# Minibinder variants against a bacterial YdhG-like domain-containing protein

Target sequence: MKAKTSNPAVLADSAGVDAYMQKLEHPLKGVLEALRKVILSVDSEIGEHIKWNAPSFLYTGEMRPFDPKEYKRYVIVSNVYQKDCIRLVFPSGAKINDTSGLLSGDYADGRRLAFFHNMEEVEAQEGALRNAVKSWLVLLDK

Starting binder sequence: SIFTKENQEEIKKYFEELAEEEFPDASKEERKEIAKEVTEEFVAFHDLLFTKSEMPEIKGYVKNTLEEMRPYLRELKNR

Here is the predicted structure of the unmutated complex.
């Protein structure tokens, strides 16, 4: 198994996400832009790149070696398939102690979902989203 | 997984064929390993994004994503 000690600049690709956003044809594109700002503002070591057809958010700092198939760096993967909401997937969402109702689902694999239908929801849930990302960072086994 | 074991084998065979087109000079063993790795990532990705009940409505999306995976094979090979 190959150790993951990549340079943070190699992991993050802000320009790639910007290019994706410029081409994106989605009614809630503005919602996704706002969510990007909130997530990235939580910590300087939270970055973004395009993975699996959508903006994905990851820890870019140093980590102990891990199996790449575990996807340990990812706090949130966005899903823009549905036209009436932006879905955020927290791959390790079950570990986050969310008391706000932001995270939903009871999936056995530990993932959790958050749904945003408009800017009002982004504004209302901004604090909860920041806290979820912060909690994930604290729990991450770096 | 939202994919059956049979679906996963079909996906793996598709990626084996794609790897043969992209890497004709690679060994059969290397191409199979690349196909295995991309299949596992493809399955894990869709299992992360979607629920099993959504599978009927996303079939077209899954098929289109499958057909667009050629650059990702190159990325994995160079890893």

The target was a bacterial YdhG-like domain-containing protein, and the site spanned several of its strands and neighbouring loops. The 79-residue binder approached mainly with helix 2, helix 3 and the loop between them. In the starting design, both helices rested against target Trp52, while the end of helix 2 covered target Val77, Val89 and Pro91. The loop and helix 3 gathered around target Tyr81, and binder glutamates paired with target Lys51, Lys69 and Arg87.

All structures and binding changes described here were predicted by a computational model, not observed in experiments. Each trial made substitutions in the best design so far, and they were carried forward only if the variant ranked higher.

## Target Trp52 and the end of binder helix 2

Trial 1 made Val38Ala+Tyr72Val. Binder Val38, in helix 2, had only grazed target Trp52, while Tyr72, in helix 3, had rested against it. The predicted call was better binding, and both substitutions were carried forward. Neither new residue kept a steady contact with the target, so the contacts did not explain the gain. Smaller side chains may have eased crowding around the tryptophan, but neither substitution was tested alone.

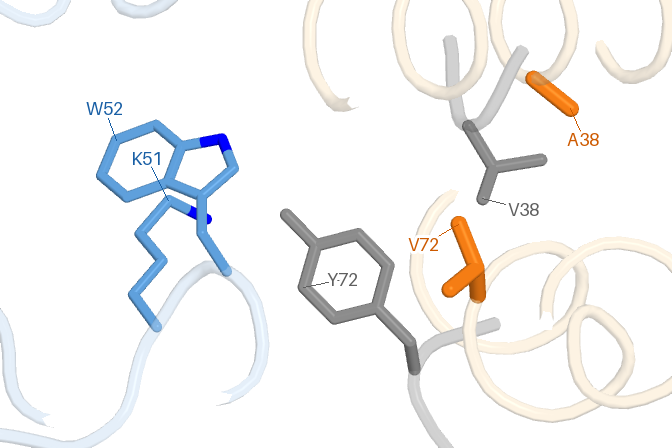
Val38Ala+Tyr72Val beside target Lys51 and Trp52, with old side chains in gray, new ones in orange and target residues in blue. Throughout, dashed lines are the polar contacts of just the one model drawn; the description keeps to bonds found in a majority of the models.

Trial 2 made Phe45Leu+Leu48Ile+Leu49Tyr in helix 2. All three original residues had touched target Trp52. Phe45 also met target Asn53, Leu48 covered target Val77, Val89 and Pro91, and Leu49 lay against target Asn79. Against the best design so far, the variant was predicted to bind far worse. It could not be placed confidently on the target. This surface may need particular side-chain shapes as well as hydrophobicity, though no single substitution could be blamed.

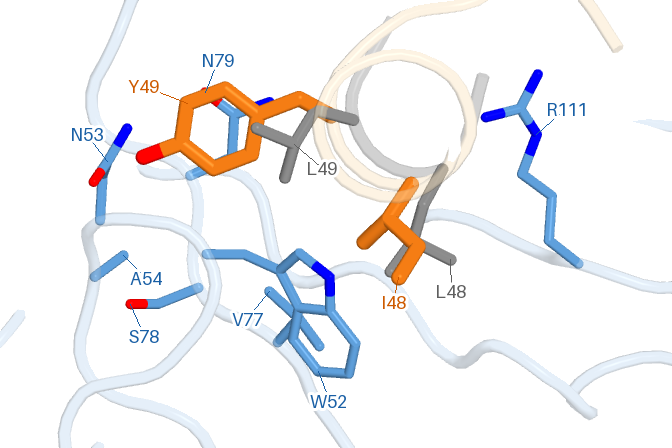
Leu48Ile+Leu49Tyr with target Trp52, Val77, Asn79 and Arg111.

Trial 3 made Leu49Phe+Phe50His where helix 2 entered the loop. Binder Leu49 had touched target Trp52 and Asn79, with backbone hydrogen bonds to Asn79 and Arg87, and binder Phe50 had leaned on target Tyr81. The predicted binding call against the target was a large loss. No reliable pose emerged. A ring at 49 might have displaced the bonded backbone, or the more polar histidine might have been a poorer partner for the tyrosine.

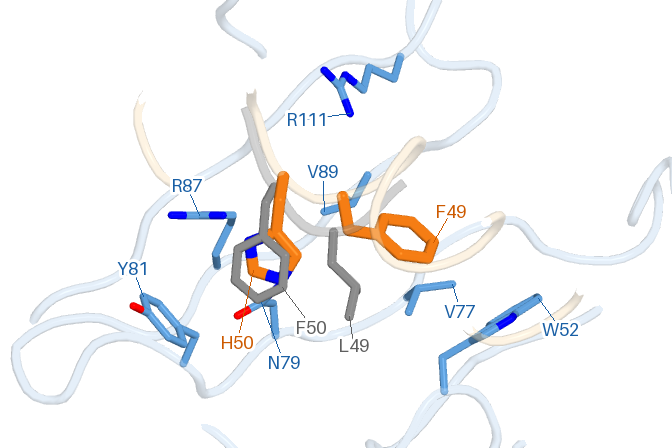
Leu49Phe+Phe50His with target Trp52, Asn79, Tyr81 and Arg87.

Trial 4 made Phe45Tyr+Phe50Ile. Binder Phe45 had contacted target Trp52 and Asn53, and Phe50 had met target Tyr81 while its backbone bonded to target Arg111. The computed call: far worse. The model found no dependable placement. Either the added hydroxyl or the exchange of a flat ring for a branched side chain could have disturbed the fit.

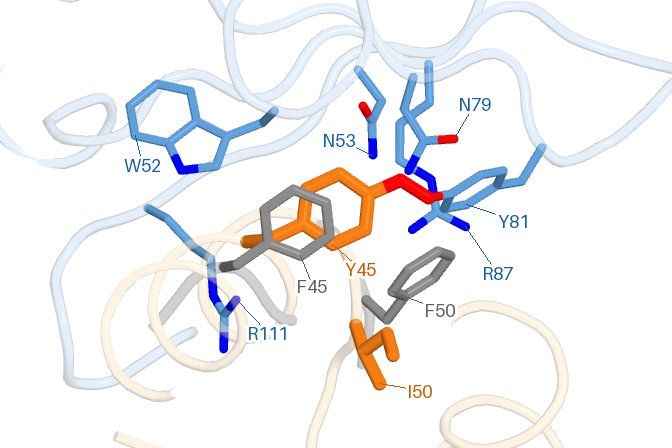
Phe45Tyr+Phe50Ile with target Trp52, Asn53, Tyr81 and Arg111.

## The target's strands, Arg87 and Arg111

Trial 5 made Glu54Trp in helix 3, where the glutamate had formed a salt bridge with target Arg87. Relative to the best design so far, modelled binding was far worse. The pose was too uncertain to assign contacts. The likely costs were the loss of a charge partner for the arginine and the need to house a bulky ring.

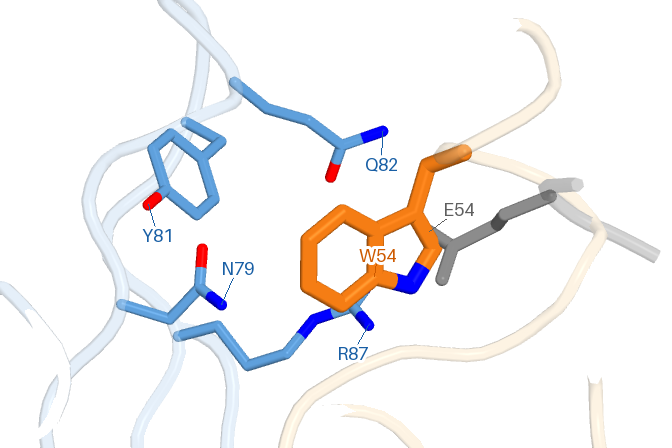
Glu54Trp with target Asn79, Tyr81, Gln82 and Arg87.

Trial 6 made Phe45Met+Asp47Glu in helix 2. Binder Phe45 had lain against target Trp52 and Asn53, and the Asp47 backbone had hydrogen-bonded to target Arg111. The binding prediction for the pair was a large loss. Glu47 kept the backbone bond and Met45 still reached Trp52, but the Asn53 contact disappeared, as did a hydrogen bond from binder Glu57 to target Gln82. Flexible methionine may have braced the interface less well than a ring, although a cost from Glu47 could not be excluded.

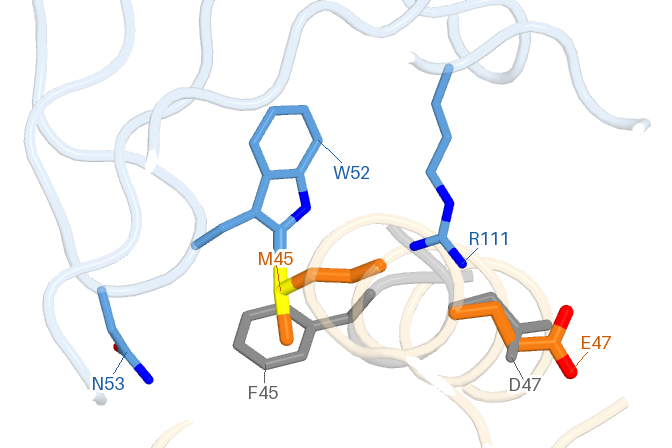
Phe45Met+Asp47Glu with target Trp52, Asn53 and Arg111.

Trial 7 made Leu48Ala. The leucine had nestled among target Trp52, Val77, Val89 and Pro91, its backbone bonded to target Arg111. The predicted call: far worse. No trustworthy complex was obtained. Alanine's methyl group was probably too short to cover this nonpolar patch.

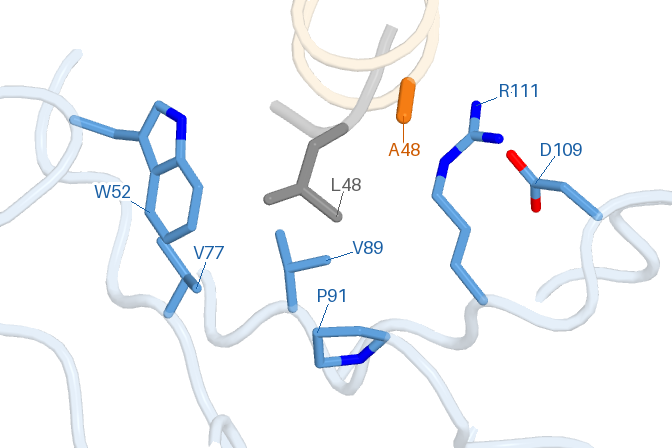
Leu48Ala with target Trp52, Val77, Val89 and Pro91.

Trial 8 made Phe50Asn, replacing the loop residue that had rested on target Tyr81. Compared with the best design so far, it was expected to bind far worse. The binder's position became uncertain. This single substitution suggested that the phenyl ring mattered, since asparagine could in principle make the same backbone bond to target Arg111 but offers little nonpolar surface.

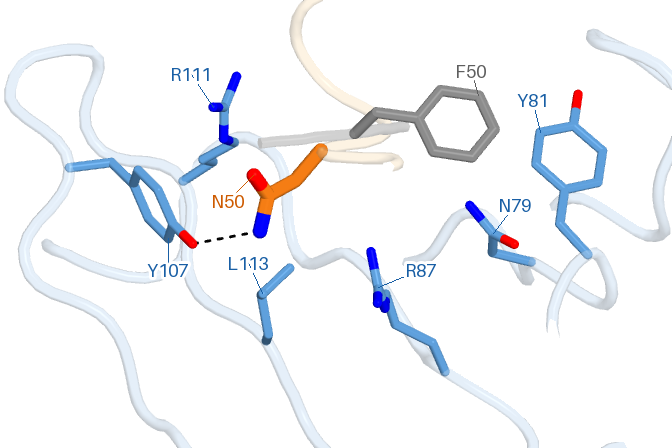
Phe50Asn with target Asn79, Tyr81, Arg87 and Arg111.

Trial 9 made Phe45Tyr+Thr51Pro. Binder Phe45 had touched target Trp52 and Asn53, and Thr51, in the binder's loop, had touched target Tyr107. The computed binding call was a large loss. Yet Tyr45 contacted target Lys51, Trp52, Tyr71 and Val77, with hydrogen bonds including ones to target Ser56 and the Lys51 backbone, and Pro51 still met Tyr107. Elsewhere, binder Leu49 lost its backbone bond to target Arg87, and binder Glu57 lost its bonds to target Tyr81 and Gln82. The local gains may have come at the expense of the other end of the interface, or proline may have strained the loop.

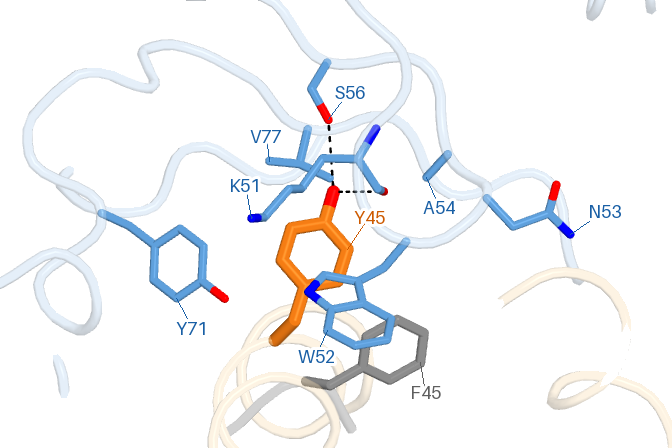
Phe45Tyr with target Lys51, Trp52, Ser56, Tyr71 and Val77.

Trial 10 made Leu48Asp+Leu49Phe. Between them, the two leucines had covered target Trp52, Val77, Asn79, Val89 and Pro91. The modelled call: far worse. No convincing pose remained. Burying a carboxylate against nonpolar side chains is usually costly, and the larger residue at 49 may have added to the problem.

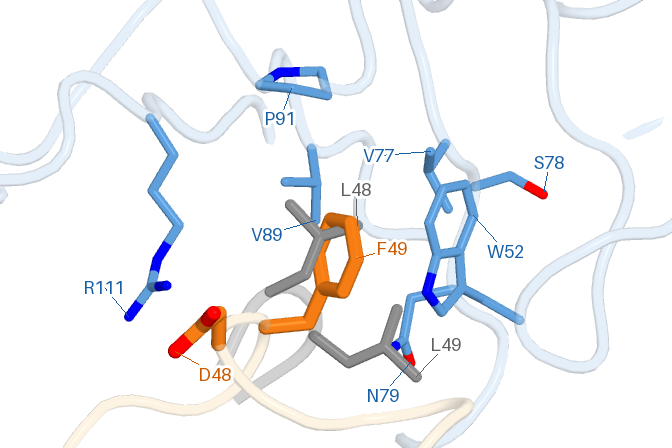
Leu48Asp+Leu49Phe with target Trp52, Val77, Asn79, Val89 and Pro91.

Trial 11 made Glu37Ile+Phe50Glu. Binder Glu37, in helix 2, had no lasting target contact, whereas Phe50 had sat against target Tyr81. Set against the best design so far, predicted binding was far worse. The complex could not be modelled with confidence. Losing the ring was a plausible cause, given trial 8, but the effect of Ile37 was not separated.

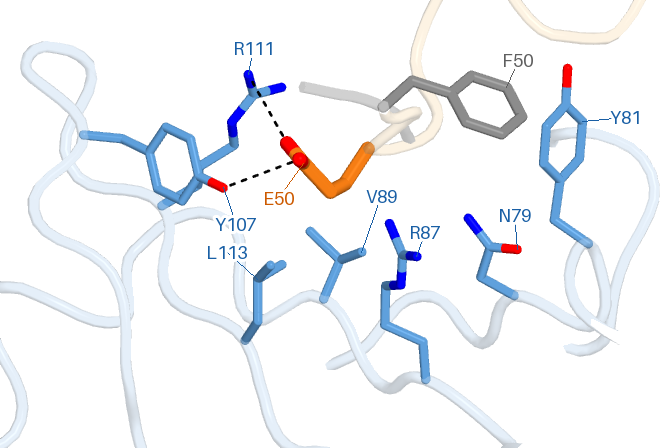
Phe50Glu with target Asn79, Tyr81, Arg87 and Arg111.

Trial 12 made Leu48Trp, at the residue that had covered target Trp52, Val77, Val89 and Pro91. The predicted binding call was a large loss. The model did not settle on a placement. Together with the alanine result, this suggested a space of limited size, which leucine filled and tryptophan overfilled.

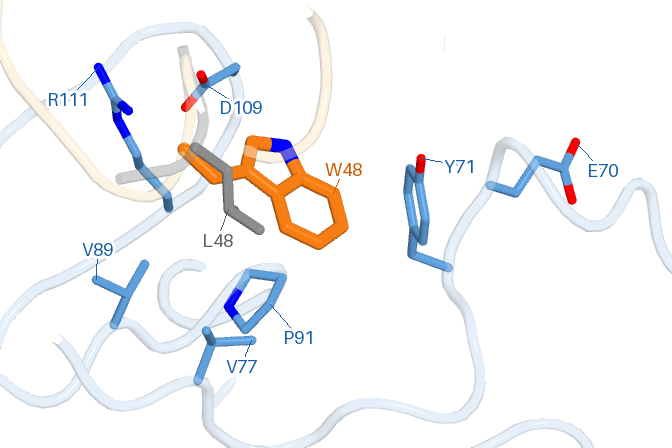
Leu48Trp with target Tyr71, Val77, Val89, Pro91 and Arg111.

Trial 13 made Glu54Tyr, replacing the salt-bridge partner of target Arg87. The computed call: far worse. There was no reliable pose to inspect. Like tryptophan, tyrosine is large and neutral, so lost charge and added bulk both remained possible explanations.

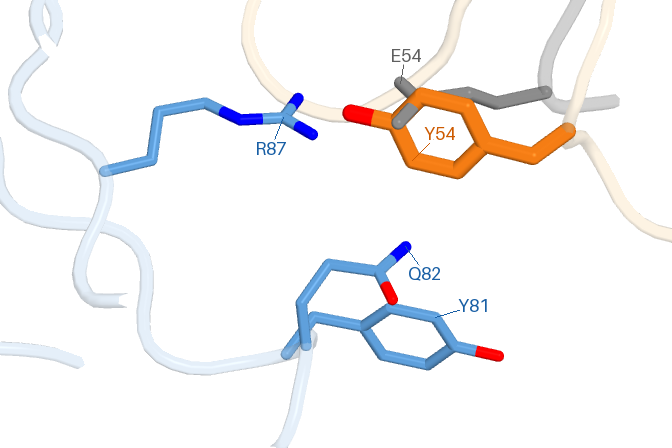
Glu54Tyr, with the variant laid onto the earlier design's pose, near target Tyr81, Gln82 and Arg87.

## Binder helix 3 and target Lys51 to Asn53

Trial 14 made Val72Asp. The valine, present since trial 1, had no persistent contact with the target. Against the best design so far, the variant was predicted to bind far better, and it was carried forward. Asp72 formed a salt bridge with target Lys51, hydrogen-bonded to the backbone of target Trp52 and lay against both residues. Binder Phe15 also reached Trp52, and binder Glu41 met target Pro68 and Tyr71. Some contacts lapsed, including the salt bridge from binder Glu40 to target Lys69. The short carboxylate probably suited this spot because it could satisfy a positive charge and a backbone amide together, which neither tyrosine nor valine had done.

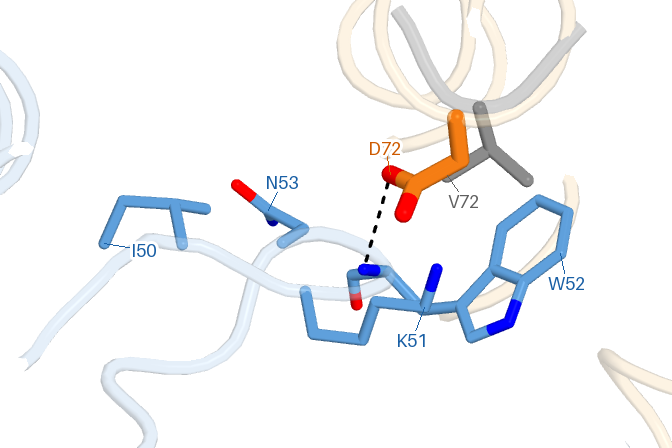
Val72Asp, with the old binder laid onto the new pose, near target Ile50, Lys51, Trp52 and Asn53.

Trial 15 made Glu68Asn+Met69Ser+Leu76Ile in helix 3. Binder Glu68 had touched target Asn53, Met69 had touched target Trp52 and Asn53, and Leu76 had no stable contact. The predicted binding call was a gain, and all three were carried forward. Asn68 stayed on Asn53, Ser69 touched only Trp52, and Ile76 still had no steady partner. Binder Glu40 regained its salt bridge with target Lys69, while binder Thr51 left target Tyr107. Shorter side chains may have let the helix settle more comfortably, but the credit belonged to the set.

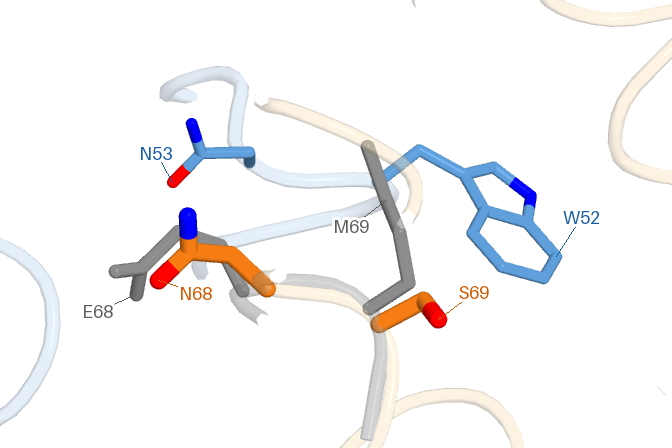
Glu68Asn+Met69Ser with target Trp52 and Asn53.

Trial 16 made Asp72Asn. The aspartate had paired with target Lys51 and bonded to the backbone of target Trp52. The modelled call was worse binding, so Asp72 stayed. Asn72 held no steady contact, binder Glu75 lost its own salt bridge with Lys51, and binder Asn68 left target Asn53. Because asparagine is nearly the same size as aspartate, the comparison pointed to the negative charge as the useful feature.

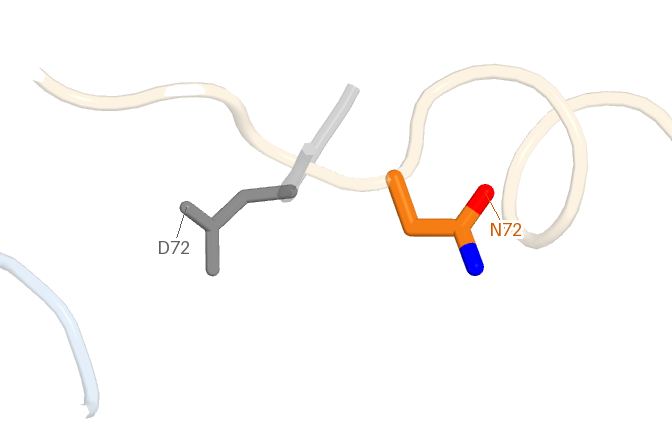
Asp72Asn, with the old binder laid onto the new pose and no target residue close enough to be drawn.

## Binder helix 2 and the adjoining loop

Trial 17 made Phe45Tyr+Leu48Phe+Phe50Asn. By then, binder Phe45 lay among target Lys51, Trp52, Ala54, Tyr71 and Val77. Leu48 touched target Tyr71, Pro91 and Arg111, and Phe50 touched target Asn79 and Tyr81. Relative to the best design so far, computed binding was far worse. The binder shifted, leaving Tyr45 with only Trp52 and Tyr71. Phe48 lay on target Pro91, Asp109 and Arg111, and Asn50 merely brushed its neighbours. Extra bulk in the helix and the missing loop ring may both have contributed.

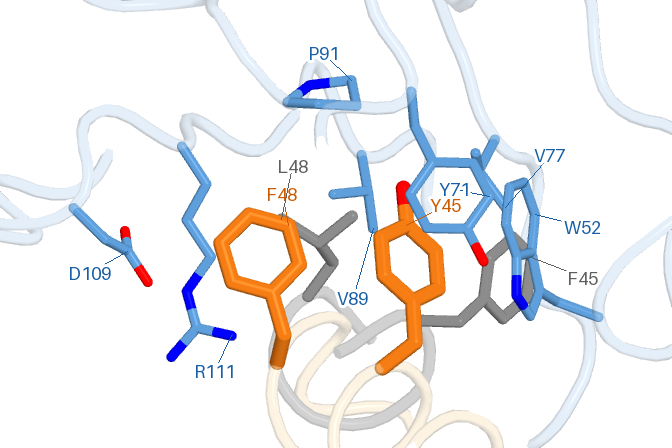
Phe45Tyr+Leu48Phe with target Trp52, Tyr71, Pro91, Asp109 and Arg111.

Trial 18 made Phe42Asn+Phe50Trp. Binder Phe42, in helix 2, had rested on target Trp52, and Phe50 on target Asn79 and Tyr81. The binding prediction was a large loss. No placement was secure enough to interpret. Asparagine may have left the target's tryptophan less covered, or the larger ring at 50 may not have fitted.

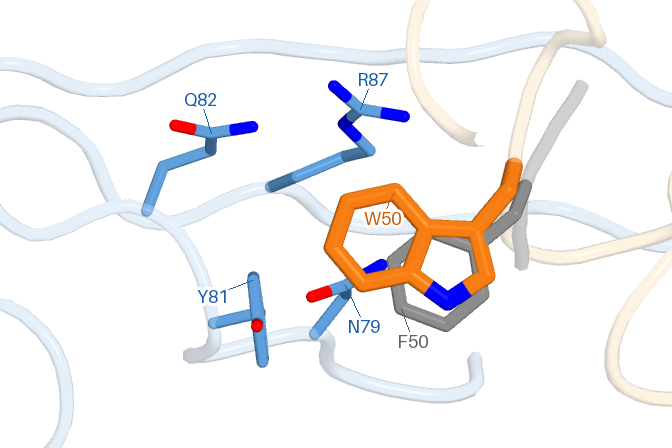
Phe50Trp with target Asn79, Tyr81, Gln82 and Arg87.

Trial 19 made Leu48Tyr, where the leucine had contacted target Tyr71, Pro91 and Arg111. The predicted call: far worse. The binder moved, and Tyr48 engaged only Arg111, through packing and a backbone hydrogen bond. New contacts appeared elsewhere, but binder Phe15, Glu40 and Glu41 no longer lay against target Trp52, Lys69 and Pro68, respectively. As with tryptophan, the ring was probably too large for the space that leucine occupied.

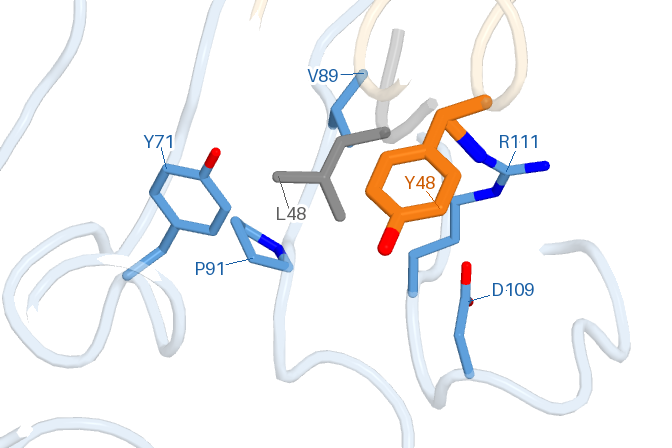
Leu48Tyr with target Tyr71, Val89, Pro91, Asp109 and Arg111.

## The whole interface

The overall best design came from trial 15 and differed from the start by Val38Ala+Glu68Asn+Met69Ser+Tyr72Asp+Leu76Ile. It was predicted to bind far better than the starting design, and its interface was modelled with confidence.

Final binder sequence: SIFTKENQEEIKKYFEELAEEEFPDASKEERKEIAKEATEEFVAFHDLLFTKSEMPEIKGYVKNTLENSRPDLREIKNR

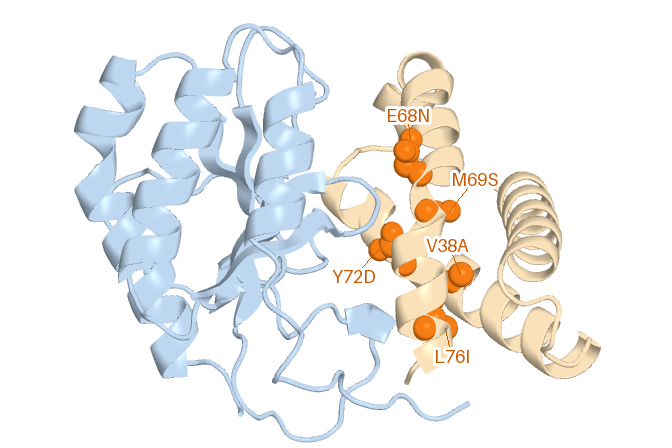
The whole final complex, with the target in pale blue, the binder in pale orange and side chains that differ from the start as orange spheres.

The predictions favored a closely fitted hydrophobic core at binder positions 45, 48, 49 and 50. The evidence was clearest for Leu48, beside target Pro91, where alanine, tyrosine and tryptophan each caused a large predicted loss. Phenylalanine was preferred at 50, against target Tyr81, although only asparagine was compared with it alone. Binder Phe42 and Phe45 on target Trp52, and Leu49 on target Val77 and Asn79, also appeared worth keeping, but were changed only in combinations.

Around that core, the predictions favored acidic side chains facing the target's positive charges: binder Glu54 for target Arg87, and binder Asp72 for target Lys51 and the Trp52 backbone. Small polar residues at binder 68 and 69 were favored as a set with Ile76. The changes to avoid, on these predictions, were shrinking or enlarging the core side chains, making them polar, and replacing the acids at 54 or 72 with neutral residues.